Client: The target is the chemotaxis phosphatase CheX from Anaerosporobacter: MNQLTLDVGELFINIYKEVTAYLSCVELKDVLPFEVEGDCISGRIETKPDAPYDLVLFCCMSQELAKQIVNDMSNGNVSSQEDIIIYIKEYINIASGRAVSTINNHIGKSARFCIPEVQNGKLDIGATDRYESYASVFFRSEYGEMILKVAYTINCCLKLTDRV

My starting nanobody, numbered sequentially: EVQLVESGGGLVQPGGSLTLSCAASGSTFSVYVMAWYRQAPGKKRELVAGISTGGRTEYMDSVKGRFTISRDNAKNSVYLQMNSLRAEDTAVYYCAAFNRYLQWRWYWGQGTLVTVSS

Predicted complex (target, then binder):
């Protein structure tokens, strides 16, 4: 018997590859796990408190990769770190928003994200043991590396008693 | 949680070979992506090789063709075959495990020293 399971890791791989290629000239390649070393930029985006499911995404990328993505998004019109942060917020919002839209369509629920938080350096995302499921994605590119870490609880959306 | 114990480190001459082993216990080994990292004195720890749950491998450029990572899920073990060793390969080698679907925690062994010297 096939169980319909949402592979959140593969979803985020495909969507981030597609969105990055659409917004920039950067090609992301999914690779085996690693940790980002050195100078980075980090973001966090999460579903709104009243959403029908919980999902949080943490994104960490090397500064050079962030700069290249932003350079391409802006046609070379951004050079300040403050503007880079603004564009990375938009980048995360576009990619993660498409991922949540895909999840919504798959399970018949309608979650939306809060506005992303982005900062220089690594984010300490704290304890995540309250979530039921996890995924992680590791990318390499010509310009640097990116890690996505996703924690989520969607189980309430798959109960068989909700079918008519 | 998984516990990792490395073995097989030692002193070897340039051009020589060593096999590192990592034995895992305390959890279901087959769900982990396994890796070898190394750290030379005064340098950052770096990824040497990784192997997925399905057996796909990745290597850092400087070791491609010389090092081979493998796993044996029946023995809960991962191996690093190191050939054509160079002085620059001198480091403490760490076994590492990561389950991308069960919290984002890395598990590390204590390390095993490899010294390449004439």
């Amino acid at each position: 018997m096939n169980q319909l399971t949402l592979d959140v890791g593969e979803l985020f791989i495909n969507i981030y590859k597609e969105v990055t290629a659409y917004l920039s000239c950067v090609e992301l390649k999914d690779v085996l796990p690693f940790e980002v070393e050195g100078d980075c930029i980090s973001g966090r985006i999460e579903t709104k408190p009243d959403a029908p499911y919980d999902l949080v995404l943490f994104c960490c990328m090397s500064q050079e990769l962030a700069k290249q993505i932003v350079n391409d998004m802006s046609n070379g019109n951004v050079s300040s770190q403050e503007d880079i942060i603004i564009y990375i917020k938009e980048y995360i919002n576009i990619a993660s928003g498409r991922a949540v839209s895909t999840i919504n369509n798959h399970i018949g629920k309608s979650a939306r994200f809060c506005i992303p938080e982005v900062q220089n350096g690594k984010l300490d995302i704290g304890a995540t043991d309250r979530y039921e499921s996890y995924a992680s994605v590791f990318f390499r590119s010509e310009y640097g590396e990116m890690i996505l870490k996703v924690a989520y609880t969607i189980n309430c959306c798959l109960k068989l008693t909700d079918r008519v | 949680e998984v516990q990792l114990v490395e073995s097989g480190g030692g002193l070897v001459q340039p051009g020589g070979s060593l096999t590192l082993s990592c034995a895992a216990s305390g959890s279901t080994f087959s769900v982990y992506v396994m890796a070898w990292y190394r750290q030379a004195p005064g340098k950052k720890r770096e990824l040497v090789a990784g192997i997925s749950t399905g057996g796909r491998t990745e290597y850092m450029d400087s070791v491609k063709g010389r090092f081979t990572i493998s796993r044996d899920n029946a023995k809960n073990s991962v191996y690093l075959q190191m050939n054509s060793l160079r002085a620059e390969d001198t480091a403490v080698y760490y076994c590492a495990a990561f389950n991308r679907y069960l919290q984002w925690r890395w598990y590390w062994g204590q390390g095993t020293l490899v010294t390449v010297s004439s």

Consultant: Every structure and outcome here comes from prediction rather than measurement.

Client: I'm thinking about W104H with W106R for the binder. Worth it?

Consultant: Probably not; binding is predicted to fall. In the parent's CDR3, Trp104 lies against target Ile125, Thr128, Tyr134 and Lys149 through Ala151, while Trp106 covers target Pro33 through Glu35. The variant cannot be placed reliably. Lost nonpolar surface may be responsible, but neither substitution can be blamed alone.

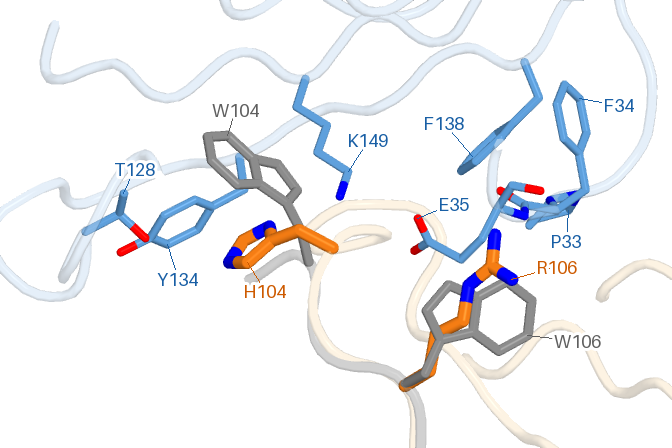
W104H and W106R on the parent's pose near target Pro33, Glu35 and Tyr134, with old side chains gray, new ones orange and target residues blue. These views use one predicted model apiece and draw its polar contacts as dashes; the text follows the consensus of the predictions, so the two can differ.

Client: Does Q103I improve binding, or is it a liability?

Consultant: It's a predicted liability. Binder Gln103 rests against target Tyr134, and with isoleucine no convincing complex emerges. A branched, nonpolar side chain may suit this CDR3 position less than a flexible, polar one.

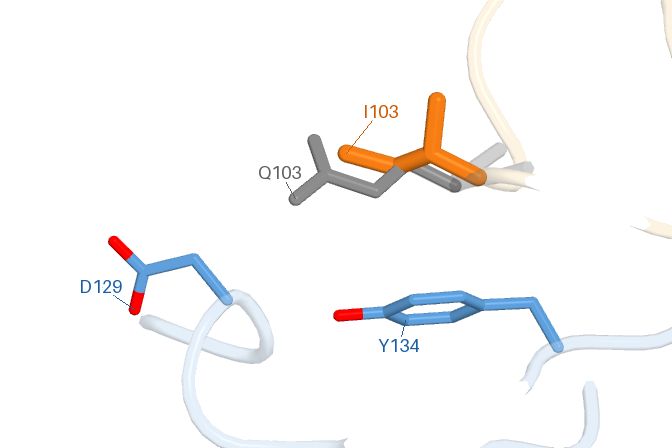
Q103I beside target Asp129 and Tyr134.

Client: Is F98G worth synthesizing for tighter binding?

Consultant: No, it's expected to bind worse. Phe98 in CDR3 contacts target Pro33 and Phe138. Glycine removes the whole ring, probably leaving that nonpolar patch uncovered, and the binder's placement becomes uncertain.

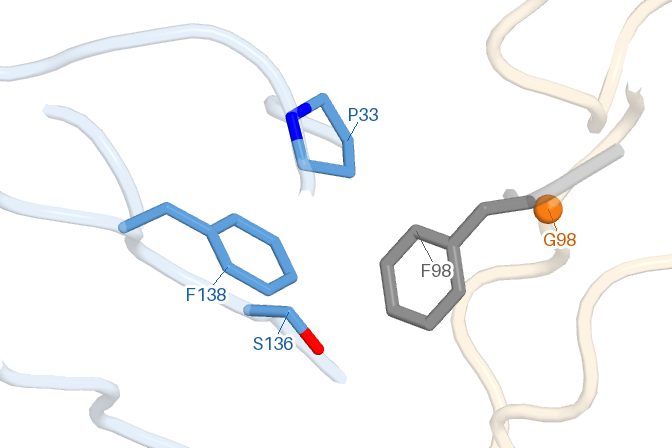
F98G beside target Pro33, Ser136 and Phe138.

Client: Would Q103L be worth a trial?

Consultant: Probably not; predicted binding drops. No dependable pose shows whether leucine keeps glutamine's contact with target Tyr134. With isoleucine also unfavorable, the lost polar tip is a plausible cause.

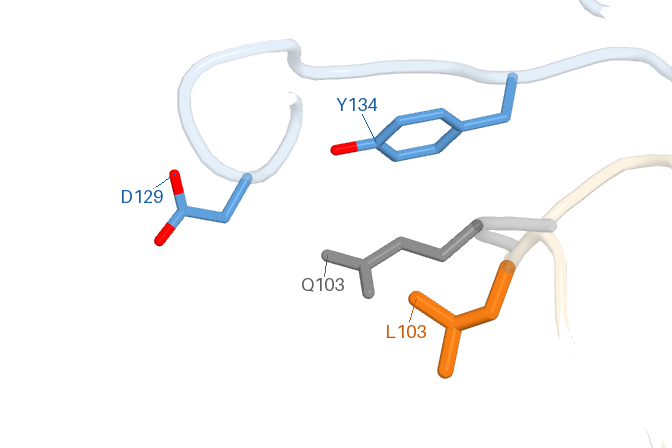
Q103L beside target Asp129 and Tyr134.

Client: Do F98Q and R100L together help or hurt?

Consultant: They're predicted to hurt. The parent's Arg100, in CDR3, pairs its backbone with that of target Ser136, while binder Phe98 meets target Pro33 and Phe138. The variant's contacts are uncertain. Losing the ring could explain the result, but leucine's effect isn't isolated.

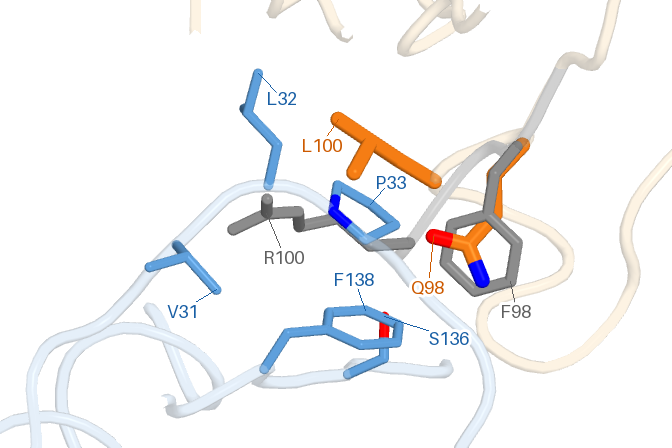
F98Q and R100L on the parent's pose near target Pro33, Ser136 and Phe138.

Client: Is G50Y with Y101W worth making?

Consultant: No, weaker binding is expected. Gly50 in CDR2 only grazes target Leu32, and Tyr101 in CDR3 brushes target Asp7, Tyr134 and Ala135. Both substitutions add bulk that may not fit, though there is no reliable pose to confirm it.

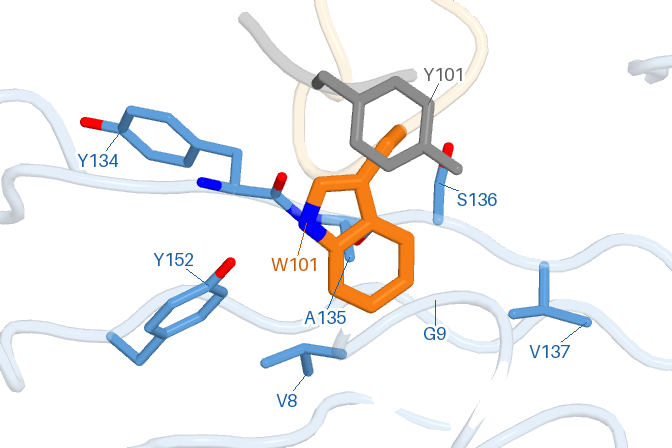
Y101W on the parent's pose near target Val8, Tyr134 and Ala135.

Client: I'm considering Q103K. Worth it?

Consultant: Not for binding; essentially no change is expected. Lysine keeps the contact with target Tyr134, and binder Arg100 gains a hydrogen bond to the target's Val31 backbone. A flexible chain with a polar end seems acceptable here. The starting design remains the parent.

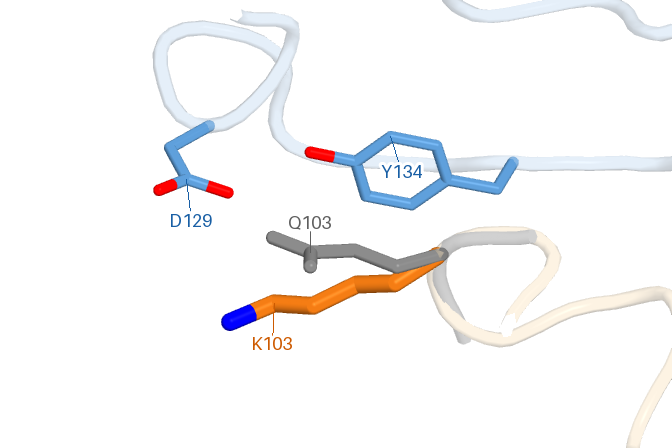
Q103K beside target Asp129 and Tyr134.

Client: Is W104F an improvement or a liability?

Consultant: It improves predicted binding and becomes the parent. Phenylalanine still sits against target Thr128, Tyr134, Lys149, Val150 and Ala151, but gives up tryptophan's contact with Ile125 and hydrogen bond to the Ala135 backbone. Those losses don't explain a gain; perhaps the smaller ring settles more easily against these strands.

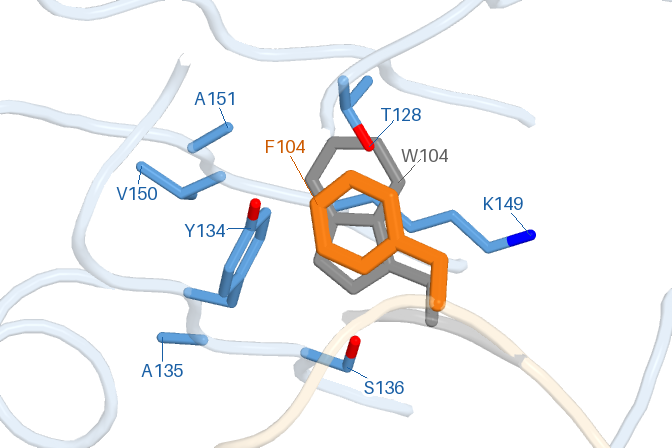
W104F among target Thr128, Tyr134, Lys149 and Ala151.

Client: Should I synthesize I51S for tighter binding?

Consultant: No, it's predicted to bind worse. Either residue at this CDR2 position only skims target Leu32, so the contacts offer no explanation. Isoleucine may instead support the nanobody's own fold.

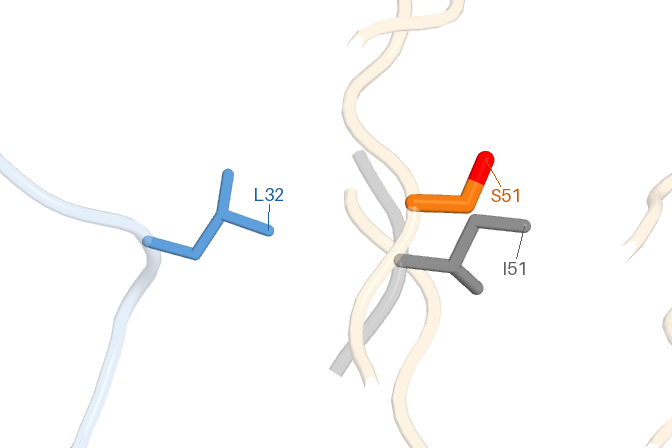
I51S near target Leu32.

Client: What about L102S? Worth it?

Consultant: Probably, yes. A gain is predicted, and the substitution carries forward. Like leucine, serine at this CDR3 position hardly reaches target Tyr134, while binder Arg100 shifts its packing from target Ser136 to Pro33. A small polar residue may suit this lightly engaged spot.

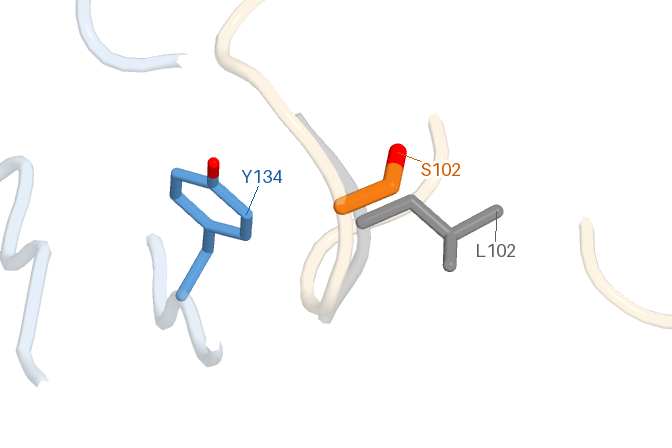
L102S near target Tyr134.

Client: Does F98Y strengthen binding or weaken it?

Consultant: It strengthens predicted binding and joins the parent. Tyrosine preserves the ring's current contacts with target Pro33, Ser136 and Phe138 and adds a hydrogen bond to Ser136. Its hydroxyl probably supplies a polar partner without sacrificing aromatic packing.

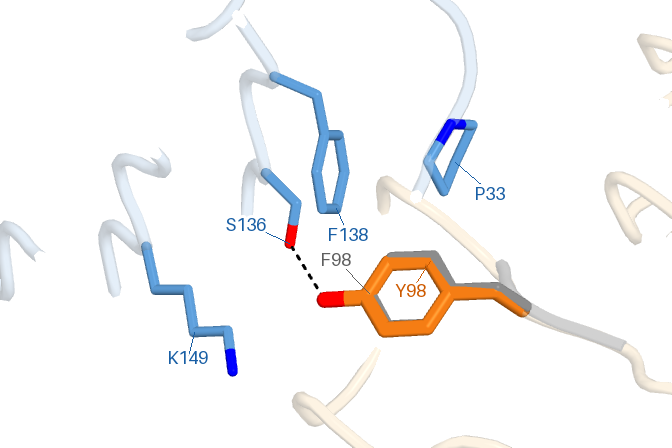
F98Y beside target Pro33, Ser136 and Phe138.

Client: Is the S102E variant worth synthesizing?

Consultant: No, it's expected to bind worse. Glutamate, like serine, makes only glancing contact with target Tyr134, which leaves the result unexplained. Its length or negative charge may be unwelcome in this loop.

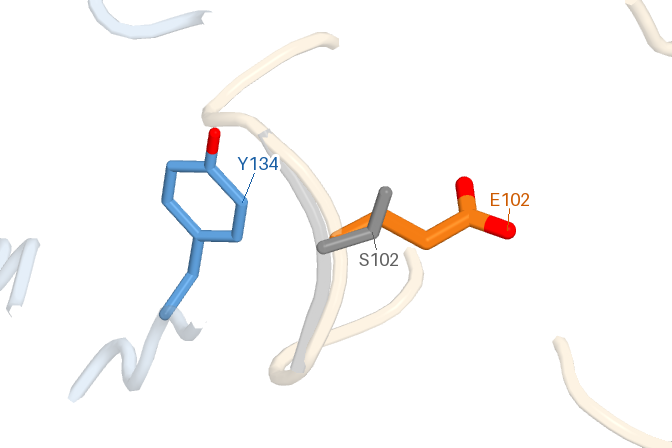
S102E near target Tyr134.

Client: I'm thinking about T57F plus S102V. Worth it?

Consultant: No; binding is predicted to fall sharply. Before and after, binder position 57 in CDR2 just brushes target Leu32, and binder position 102 just brushes target Tyr134. Both substitutions add nonpolar bulk without new packing, but the contacts reveal neither why the loss is so large nor which causes it.

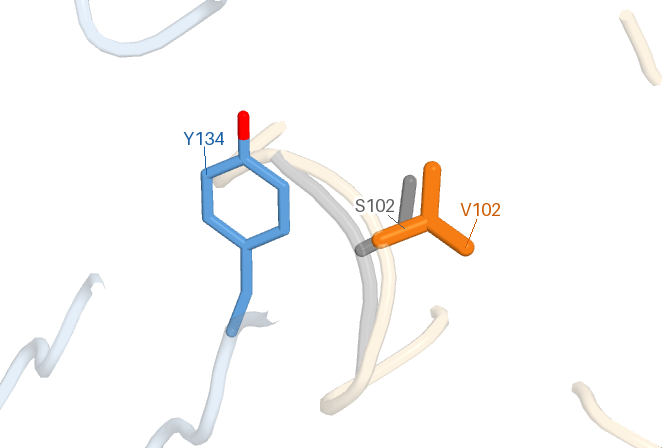
S102V near target Tyr134.

Client: Does F104L improve binding, or is it a liability?

Consultant: It's a major predicted liability. Leucine keeps target Tyr134 and Lys149, adding a backbone hydrogen bond to the latter, but loses Thr128, Val150 and Ala151. Binder Gln103 also loses its packing against target Asp129 and Tyr134. A flat ring apparently spans this surface in a way leucine cannot.

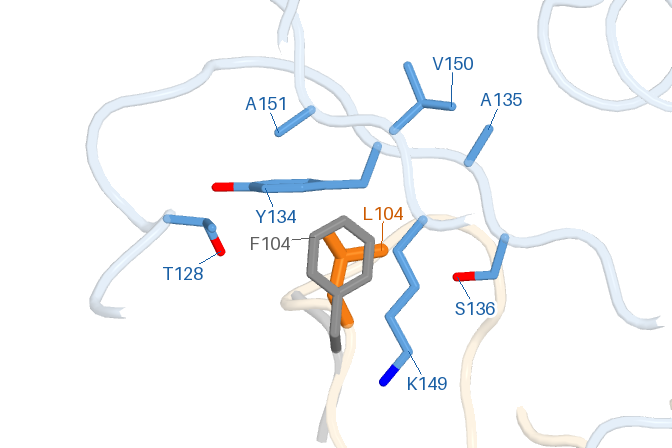
F104L among target Thr128, Tyr134, Lys149 and Ala151.

Client: Is S52Y with F104Y worth making?

Consultant: No, it's expected to bind far worse. The parent's Ser52 in CDR2 scarcely meets target Leu32, whereas its Phe104 is well seated against the target's strands. The variant has no trustworthy pose. Extra bulk at 52 or a poorly accommodated hydroxyl at 104 could be responsible; this trial can't separate them.

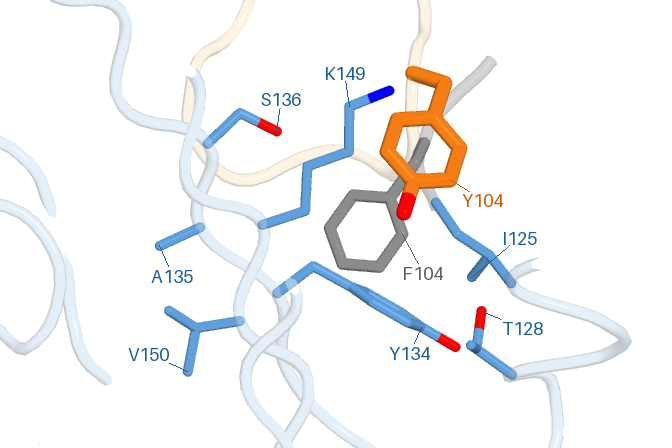
F104Y among target Ile125, Thr128, Tyr134 and Lys149.

Client: Would Y98M be worth it?

Consultant: No; a large fall in binding is predicted. Methionine still reaches target Pro33 and Phe138 but loses both the packing and the hydrogen bond with Ser136. Nonpolar contact alone seems a poor replacement for a rigid ring bearing a hydroxyl.

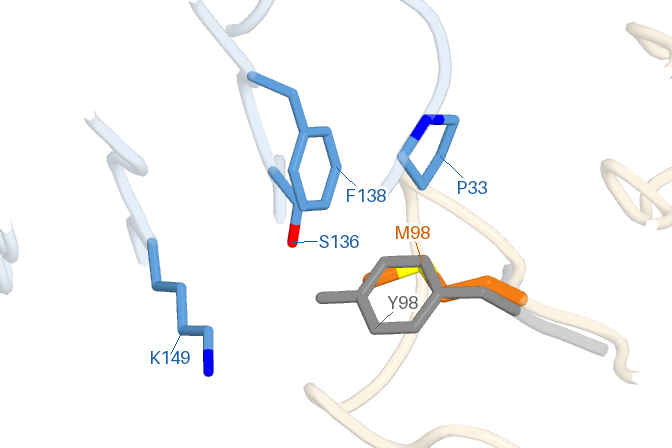
Y98M beside target Pro33, Ser136 and Phe138.

Client: Does W106Y help or hurt?

Consultant: It hurts predicted binding. Tyrosine retains target Pro33 and Glu35 but trades packing against Phe34 for a hydrogen bond to its backbone, and binder Val33 picks up target Leu32. These additions apparently don't make up for tryptophan's broader coverage of the target loop.

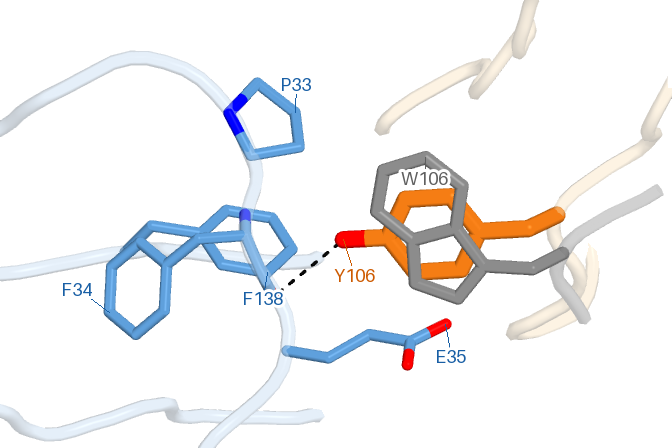
W106Y beside target Pro33, Phe34 and Glu35.

Client: Is V33D with R100I worth synthesizing for tighter binding?

Consultant: Yes, likely; predicted binding improves, and both are kept. Asp33 in CDR1 contacts target Pro33, as valine does. Binder Ile100 preserves the backbone pairing with target Ser136 and packs against that residue, giving up arginine's contact with target Pro33 and hydrogen bond to Val31. Isoleucine's preference for strand geometry may help, but neither substitution can take sole credit.

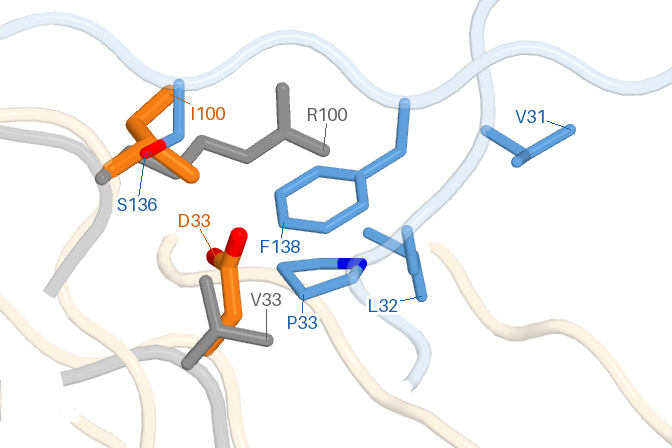
V33D and R100I near target Val31, Pro33 and Ser136.

Client: Which design ranks best overall?

Consultant: The one carrying V33D, F98Y, R100I, L102S and W104F, predicted to bind far better than the start, with a confidently modelled interface: EVQLVESGGGLVQPGGSLTLSCAASGSTFSVYDMAWYRQAPGKKRELVAGISTGGRTEYMDSVKGRFTISRDNAKNSVYLQMNSLRAEDTAVYYCAAYNIYSQFRWYWGQGTLVTVSS

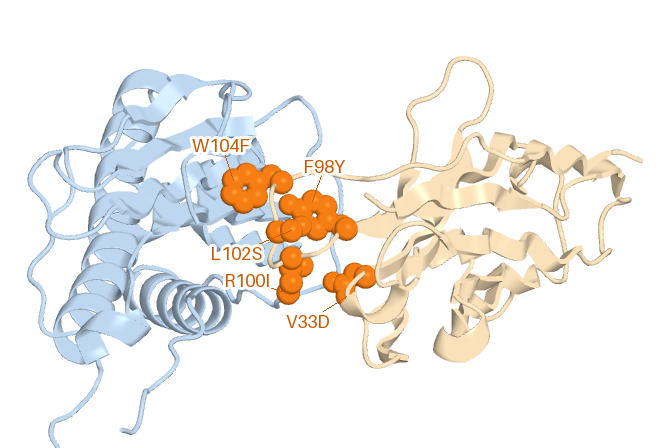
The final complex, target pale blue and binder pale orange, with side chains that differ from the start as orange spheres.

Client: So what does this target want from a binder?

Consultant: The predictions favor three distinct aromatic residues in CDR3. Tyr98 covers target Pro33 and Phe138 while hydrogen bonding to Ser136, Phe104 spans the target surface around Tyr134 and Lys149 through Ala151, and Trp106 lies along the target loop from Pro33 to Glu35. Between them, the favored binder pairs its backbone at 100 with target Ser136, has a small serine at 102, and keeps glutamine or lysine at 103. Its Ile100 and Asp33 are supported only as a pair.

Around that core, the model has binder Glu58 against target Val31 and Leu32, binder Tyr101 bonding to target Asp7, framework Tyr37 and Trp108 meeting target Glu35, and framework Lys44 forming a salt bridge with target Glu37, though no trial isolates their contributions.

The predictions argue against removing the rings at binder positions 98 and 104, shrinking the one at 106, putting branched nonpolar residues at 103, or using glutamate at 102 or serine at 51. Added aromatics in CDR2 also fare poorly, although each comes with a second substitution.